# Designing a minibinder for a Holliday junction resolvase

Target, a Holliday junction resolvase: MTKTPSYVLGRAREHSLRYKLIREGWFCIRCQGSAGGMPSANIKPVDLIAVRKGAVSFIQVSKRLNDISDEERKELRRLGRKYGARPVIAYKIGNDWMMKSIR

Starting design, an 87-residue minibinder: MKFDFEKGSSKGLIKLLKAELNGPLKKGSIKKQLKKVEMLQLVFEAFLNSDDASGLSKKERKEVKKALKDLKKIKKDLKKKKKKKKQ

Co-folded model of the target and the binder:
């Protein structure tokens, strides 16, 4: 039996959170990489864009909070300020999703 | 606003954009309006590149592309207003 590749686990986490956010009333988009897509839609390190009336969040999804580097946090904040979106790190403790705003 | 899954993937987003175009885009400073237009453009472009966009009808895809065209026109107009106020 081979281990599940890390990119598959990461994609599964993103879809899991996306479903949760949709159930909570967000329109939620998984951001694609630059390959084959529009360059303006590739905003690393943002994994999900969650949209509601009057609110947009740029969400980086991780297994653990400390997996997100200081450089990634700086960029997420910069993008949030640039576009007027809330920069958020989403991670899990046990089975629960935690959402940390890093303004 | 309540979303079902289908409305949240395409029709809900188009409806949200139309609501933003009809009112809230004109509130605040030119700088704030430009930021909102650029945000909406990013959202629609990210949506079109996403896996969810593969399920769009031809009509829905045309609607999203038209909305993007309208956003770019509004952005151009706002940039002209910004230059006039710079003095």
């Amino acid at each position: 039996m081979t281990k599940t590749p890390s990119y598959v686990l990461g994609r599964a986490r993103e879809h899991s959170l996306r479903y949760k956010l949709i159930r909570e009333g967000w329109f939620c988009i998984r951001c694609q990489g630059s390959a084959g897509g529009m360059p303006s839609a590739n905003i690393k390190p943002v994994d999900l864009i969650a949209v509601r009336k009057g609110a947009v969040s740029f969400i980086q999804v991780s297994k653990r909070l400390n997996d997100i580097s200081d450089e990634e946090r700086k960029e997420l904040r910069r993008l949030g300020r640039k576009y007027g979106a809330r920069p958020v790190i989403a991670y899990k403790i046990g089975n629960d999703w935690m959402m940390k705003s890093i303004r | 606003m309540k979303f079902d899954f289908e409305k949240g993937s395409s029709k809900g987003l188009i409806k949200l954009l139309k609501a933003e175009l009809n009112g809230p885009l004109k509130k605040g400073s030119i700088k704030k309006q430009l930021k909102k237009v650029e945000m909406l453009q990013l959202v629609f472009e990210a949506f079109l590149n996403s896996d969810d966009a593969s399920g769009l009808s031809k009509k829905e895809r045309k609607e999203v592309k038209k909305a993007l065209k309208d956003l770019k026109k509004i952005k151009k107009d706002l940039k002209k207003k910004k230059k006039k106020k710079k003095q």

The site spans target strands carrying F27, I29, R30, V51, V56 and F58, helices carrying R18, I22, S40 and R81 to Y83, and nearby loops. The binder meets it with helix 2, parts of helices 1 and 3, and an N-terminal loop.

All structures and binding effects here are computed, not measured. Each trial edits the baseline, the best design so far.

## Trial 1: L42Q

How would L42Q change the binder's engagement with the target?

Result: Predicted engagement weakens sharply. Binder L42, on helix 2, sits against target I43, F58 and Y83. With glutamine, no reliable bound arrangement emerges, probably because a polar amide is poorly suited to this hydrophobic patch. The starting design remains the baseline.

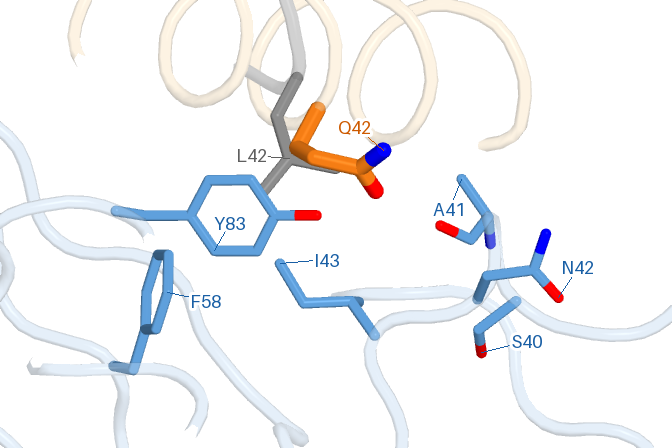
L42Q near target I43, F58 and Y83, with the old side chain gray, the new one orange and target residues blue. Dashes in these pictures mark polar contacts in a single prediction; the text counts only contacts that most of the models share.

## Trial 2: M39W+D51Y+D52Y

Could M39W+D51Y+D52Y boost binding?

Result: No, predicted binding falls steeply. In the baseline, binder M39 rests on target V56 and Y83 to A85, while helix 3's D51 and D52 form salt bridges with target R30 and R18. The variant has no dependable placement. Tryptophan's bulk or the missing negative charges could be responsible, and all three edits are dropped.

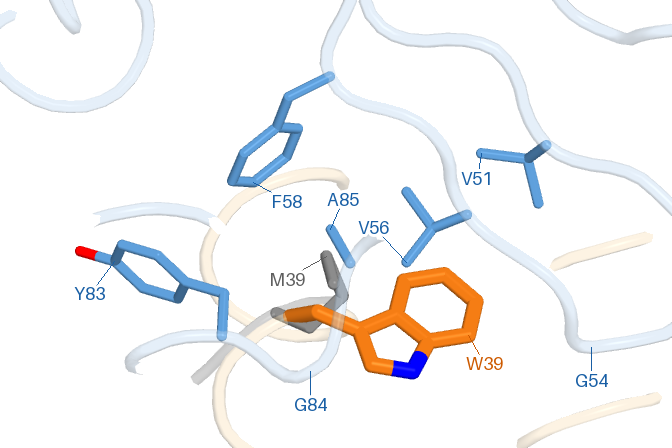
M39W near target V56, F58 and Y83.

## Trial 3: F5L+K35L+L42Y

Should I worry that F5L+K35L+L42Y might harm binding?

Result: Yes, binding is predicted to be much worse. In the binder's loop, L5 only grazes target I22, where F5 covers Y19 and I22. On helix 2, L35 cannot make lysine's hydrogen bond to the target R81 backbone, and Y42 trades target I43 for I49. Binder E45 also loses its bond to target S40. No single edit can be blamed, and none is kept.

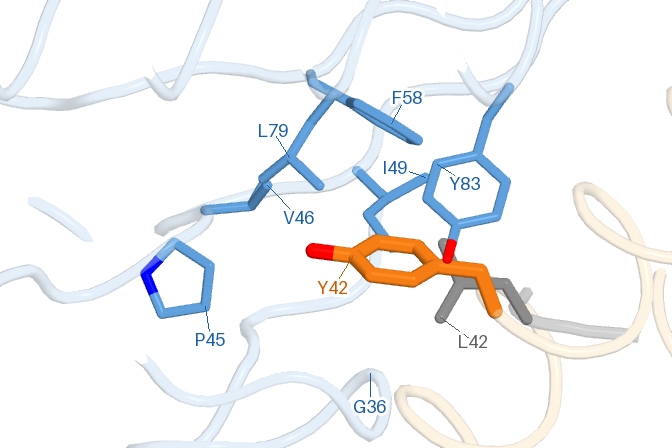
L42Y near target I49, F58 and Y83.

## Trial 4: G8Q

Does G8Q give better affinity than the baseline has?

Result: Yes, predicted affinity improves. Binder G8, in the loop, makes no lasting contact. Glutamine lies against target I22 and F27 and hydrogen-bonds to the C28 backbone. Its carbon stem and amide tip seem well matched to a strand edge with hydrophobic neighbors. Although binder M39 loses touch with target A85, G8Q joins the baseline.

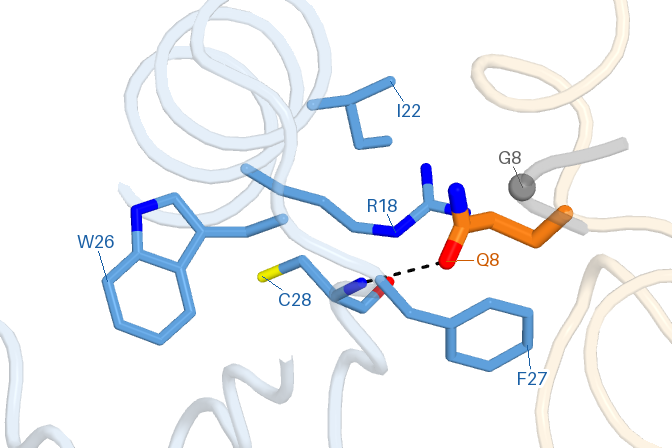
G8Q near target I22, F27 and C28.

## Trial 5: M39L+A46T+D52E

What would M39L+A46T+D52E do to engagement?

Result: Predicted engagement is about unchanged. Binder L39 adds target F58 to methionine's contacts, T46 on the same helix trades target I29 for C31 and I49, and E52 keeps the salt bridge to target R18. Other contacts come and go, so gains and losses may cancel. The baseline stays.

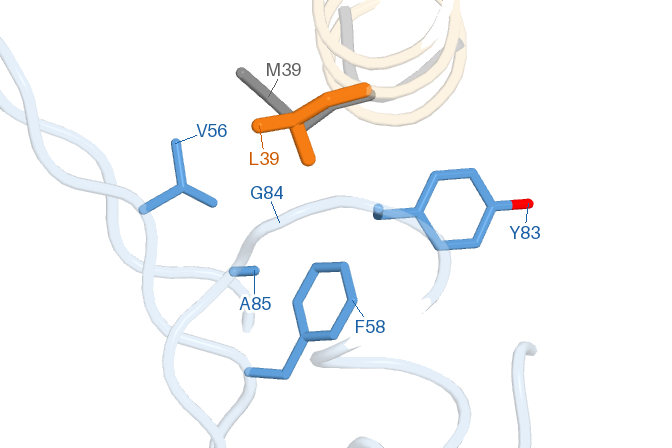
M39L near target V56, F58 and Y83.

## Trial 6: D4E+M39L+F47Y

Could D4E+M39L+F47Y strengthen binding?

Result: Yes, predicted binding is stronger. Binder position 4 has no stable target contact with either acid. Branched L39 again reaches target F58 alongside V56 and Y83, and helix 2's Y47 covers target F27 and I29, where the baseline's F47 meets only F27. Binder L16 also gains target K53. Fuller hydrophobic packing may explain the gain, but no edit is isolated. All three are carried forward.

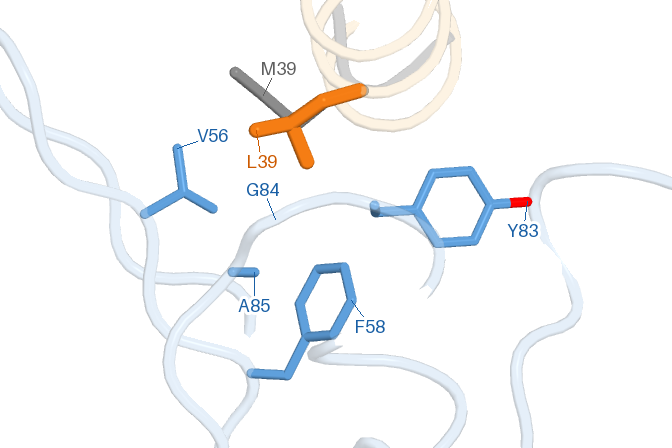
M39L beside target V56, F58 and Y83.

## Trial 7: A46T

Is there reason to fear that A46T might spoil binding?

Result: No, it seems to leave predicted binding alone. Binder A46 only brushes the target, whereas the larger threonine settles against target I29, C31 and I49. Binder E45 and L48 lose contact with target M38, perhaps offsetting that. The edit is not kept.

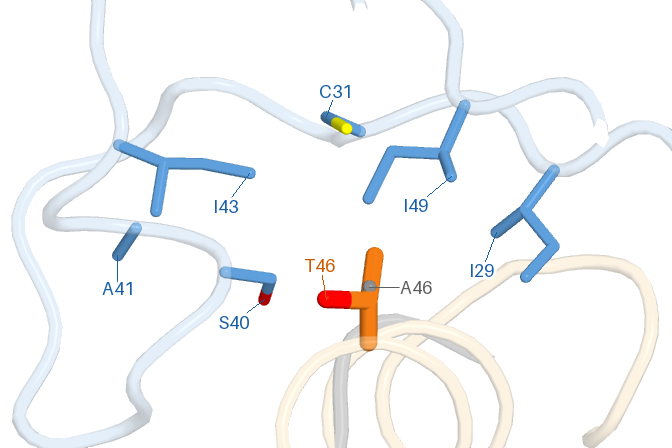
A46T near target I29, C31 and I49.

## Trial 8: K35R

Does K35R raise affinity above the baseline's?

Result: No, predicted affinity is about equal. Binder K35 touches target Y83 and hydrogen-bonds to the R81 backbone. Arginine gives up that bond but lies along target K82, Y83 and G84. Another long, flexible, positive side chain appears to serve as well at this helix end. K35 stays.

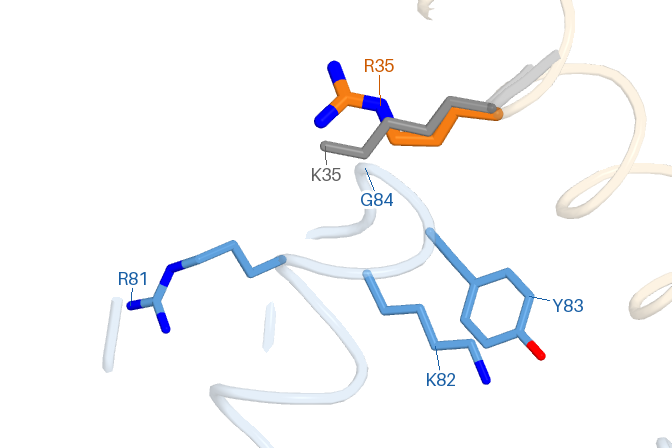
K35R near target R81 to G84.

## Trial 9: K35R+E38G+A46T

How would K35R+E38G+A46T affect engagement?

Result: It stays roughly level in the prediction. Binder R35 and T46 repeat their earlier contacts, while glycine at helix 2's position 38 gives up most of glutamate's contact with target Y83. Since the other two edits are neutral alone, the binder's E38 side chain probably contributes little. The baseline is unchanged.

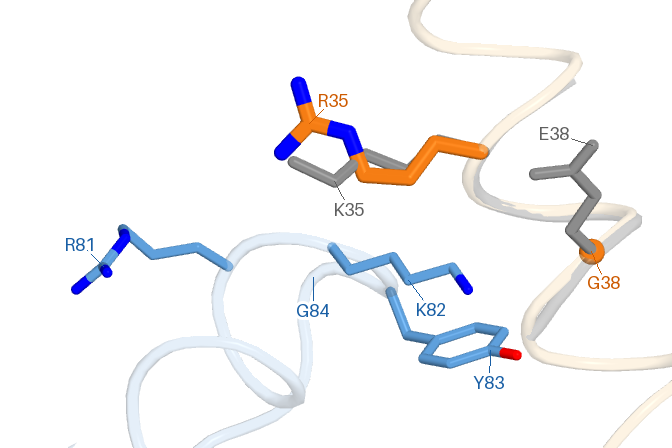
K35R+E38G near target R81 to G84.

## Trial 10: K35W

Could K35W tighten binding?

Result: No, it is predicted to reduce binding. Binder W35 hydrogen-bonds to the backbones of target R81 and K82 and rests on K82 to G84, a richer set of contacts than lysine's. The contacts therefore do not explain the loss, though the rigid ring or missing charge might. The edit is discarded.

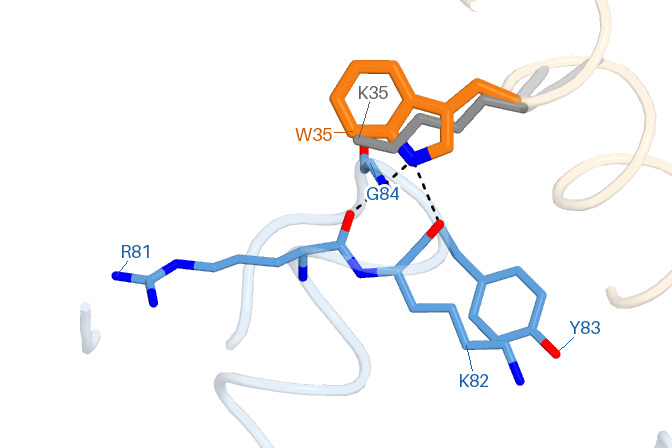
W35 of the K35W edit near target R81 to G84.

## Trial 11: Y47L

Should I be concerned about what Y47L does to binding?

Result: Yes, binding is predicted to worsen. Binder Y47 spans target F27 and I29, but leucine scarcely reaches I29. Helix 1 picks up contacts nearby, while binder V43 leaves target V51 and binder E20 loses its hydrogen bond to the target G54 backbone. This surface seems to need a ring's reach and breadth, and Y47 stays.

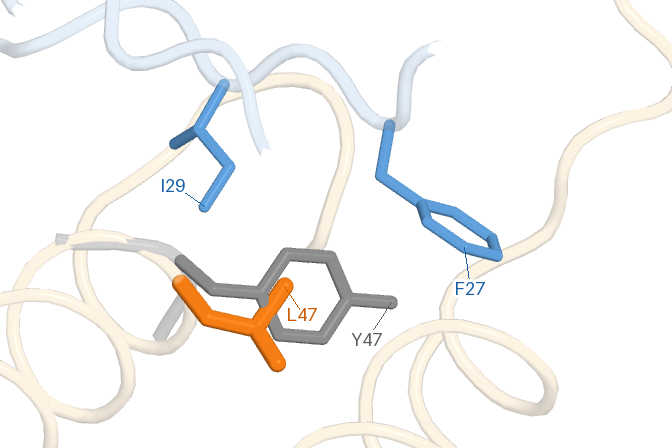
Y47L near target F27 and I29.

## Trial 12: L16M

Does L16M improve on the baseline's affinity?

Result: No, computed affinity is much the same. Binder L16, on helix 1, leans on target R52 and K53, whereas methionine turns to V51. One nonpolar contact apparently substitutes for another, even with the bond from binder E20 to target G54 gone. L16 is retained.

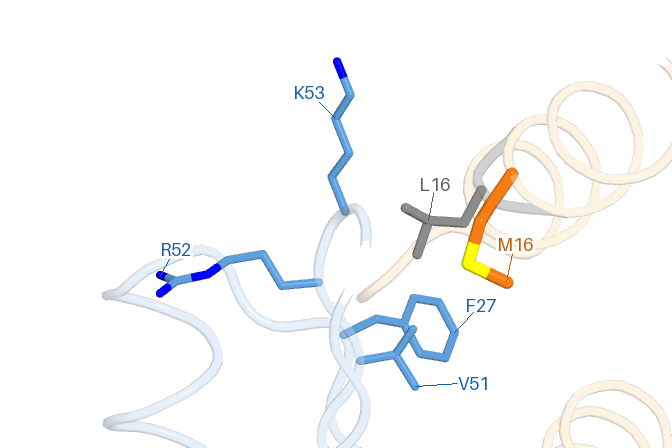
L16M near target V51, R52 and K53.

## Trial 13: L13V+L42F+E45R

How would engagement respond to L13V+L42F+E45R?

Result: It is predicted to weaken greatly. Binder V13, on helix 1, still touches target F27, but F42 loses leucine's contacts with target S40 and F58. Binder R45 forfeits glutamate's hydrogen bond to target S40 and its packing on target M38. The helix 2 edits look the likelier causes, though neither is tested alone. The baseline stands.

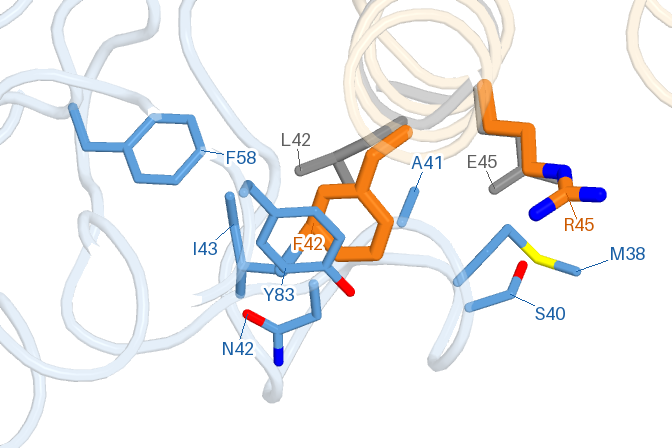
L42F+E45R near target M38, S40, I43, F58 and Y83.

## Trial 14: E38M

Could E38M enhance binding?

Result: No, predicted binding stays level. Glutamate and methionine at binder position 38 both rest on target Y83. Together with the glycine in trial 9, this suggests that neither charge nor hydrophobicity matters much there. E38 remains.

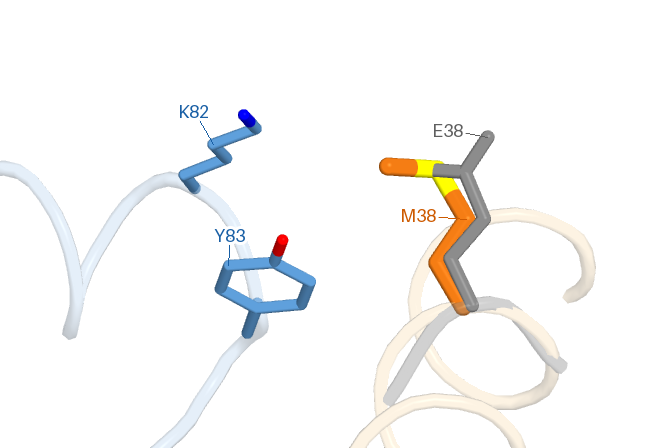
Binder edit E38M near target K82 and Y83.

## Trial 15: Q8Y+S9W+L13W

Need I worry about Q8Y+S9W+L13W hurting binding?

Result: Yes, predicted binding declines. All three new rings, from the binder's loop and helix 1, touch target F27, which S9 only skims. However, Y8 loses glutamine's contacts with target I22 and C28, including the backbone bond, and binder Y47 comes off F27. The rings may be crowding out better partners. None is adopted.

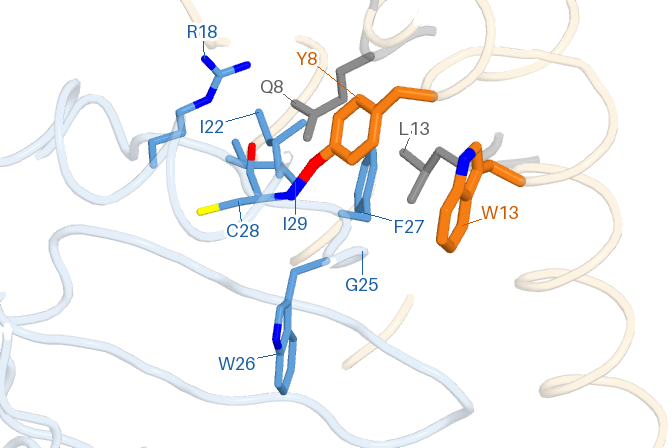
Q8Y+L13W near target I22, F27 and C28.

## Trial 16: K35Y

Does K35Y give higher affinity than the baseline has?

Result: No, predicted affinity is far poorer. Binder Y35 loses the bond to target R81 and hardly meets K82 or Y83. The binder's loop gains contacts around target H15 to Y19, while binder L16 and L48 lose target K53 and M38, hinting at a shifted fit. As with tryptophan, a ring seems a poor substitute here, so K35 stays.

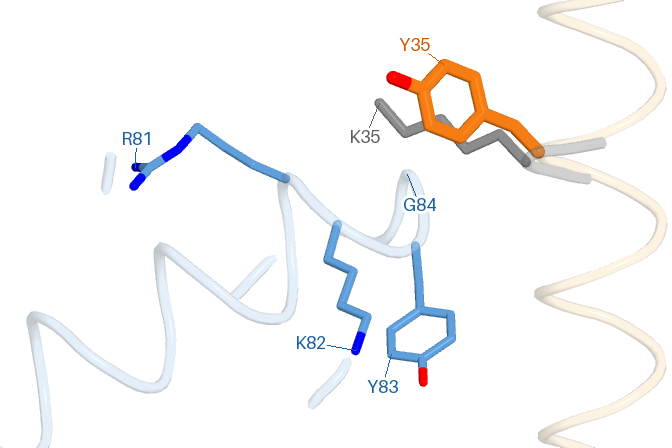
K35Y near target R81, K82 and Y83.

## Trial 17: K35R+L42I+D51E

What effect would K35R+L42I+D51E have on engagement?

Result: Modelled engagement is about the same. Binder R35 lies as before, and I42 holds target S40 and Y83 but loses I43 and F58. Binder E51 keeps the salt bridge to target R30 without the hydrogen bond to Q32. Preserving each position's chemistry may be enough despite the lost contacts. The edits are not carried forward.

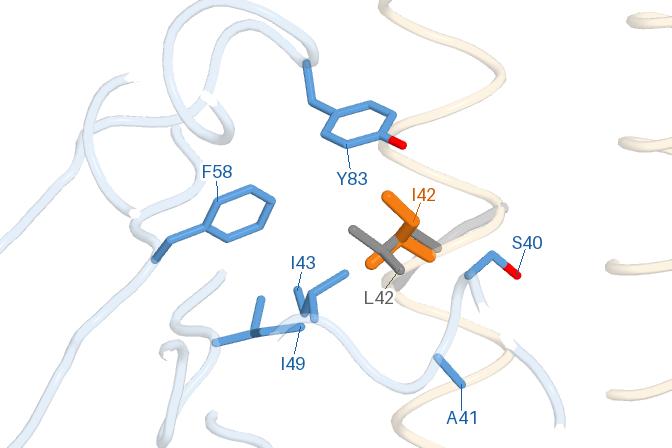
L42I near target S40, I43, F58 and Y83.

## Trial 18: L16R

Could L16R boost the binder's hold on the target?

Result: No, predicted binding drops. Binder R16 abandons target R52 and K53 and only grazes V51, while binder E20, L39 and V43 lose target G54, Y83 and V51, respectively. Since neutral methionine is tolerated, repulsion from the target's positive R52 and K53 is a plausible cause. L16 stays.

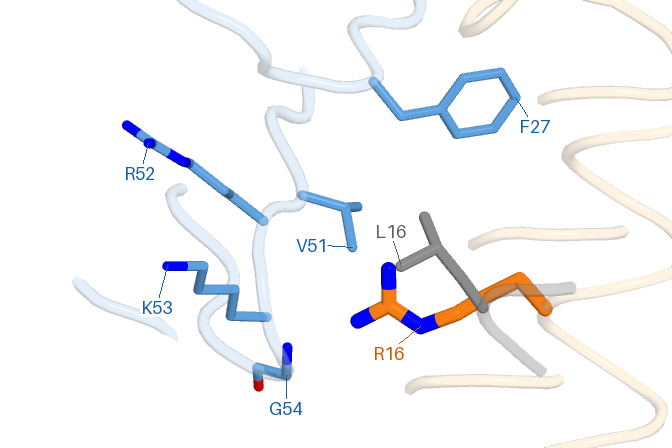
L16R near target V51, R52 and K53.

## Trial 19: L13H+N49I+D52T

Should I worry that L13H+N49I+D52T might damage binding?

Result: Yes, a large loss is predicted. Binder H13 still meets target F27, and position 49, on helix 2, remains peripheral. Binder T52 reduces the salt bridge with target R18 to a hydrogen bond, and binder Q8 loses its bond to target C28. Either loss could matter, but the edits' effects cannot be separated. The baseline holds.

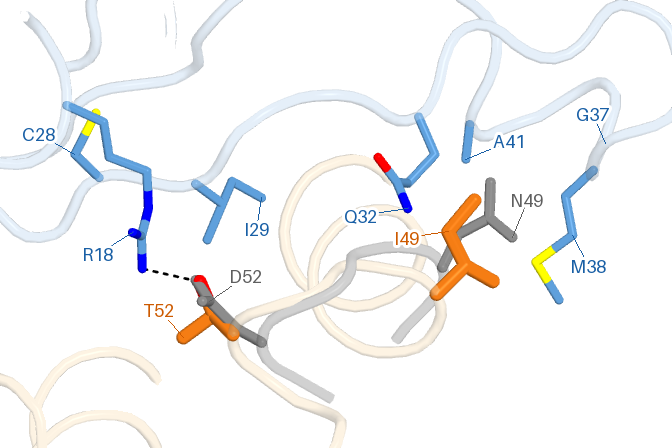
N49I+D52T near target R18, Q32 and M38.

## What this target wants

The best design is the one from trial 6, carrying D4E+G8Q+M39L+F47Y. It has a confidently modelled interface and is predicted to bind better than the starting design.

Final sequence: MKFEFEKQSSKGLIKLLKAELNGPLKKGSIKKQLKKVELLQLVFEAYLNSDDASGLSKKERKEVKKALKDLKKIKKDLKKKKKKKKQ

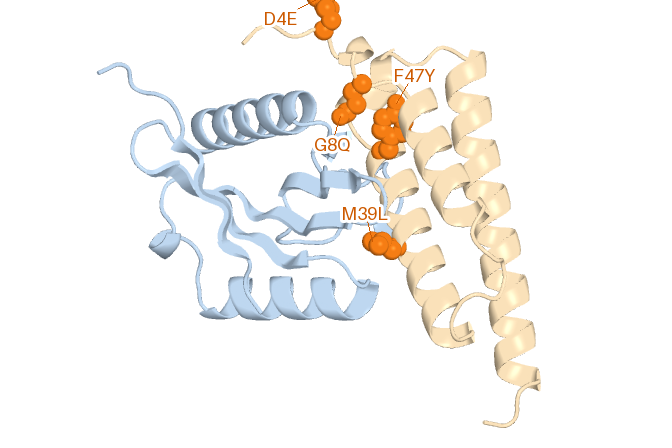
The whole final complex, with the target pale blue, the binder pale orange and side chains that differ from the start as orange spheres.

The predictions favor aliphatic side chains on binder helix 2, with leucine at 39 and leucine or isoleucine at 42, facing the target patch around F58 and Y83. They favor an aromatic ring at binder 47 over target F27 and I29, and glutamine at binder 8 to reach the target C28 backbone. Binder 35 does best with lysine or arginine, and binder 16 with leucine or methionine.

Acids at binder 51 and 52, paired with target R30 and R18, and binder E45, bonded to target S40, look worth keeping, though the evidence comes only from combined edits. Binder 38 and 46 tolerate the changes tried.

The predictions argue against glutamine at binder 42, aromatic rings at 35, arginine at 16 and leucine at 47. Rings at binder 39 or 42, or several crowded around target F27, also fare poorly, though only in combination with other edits.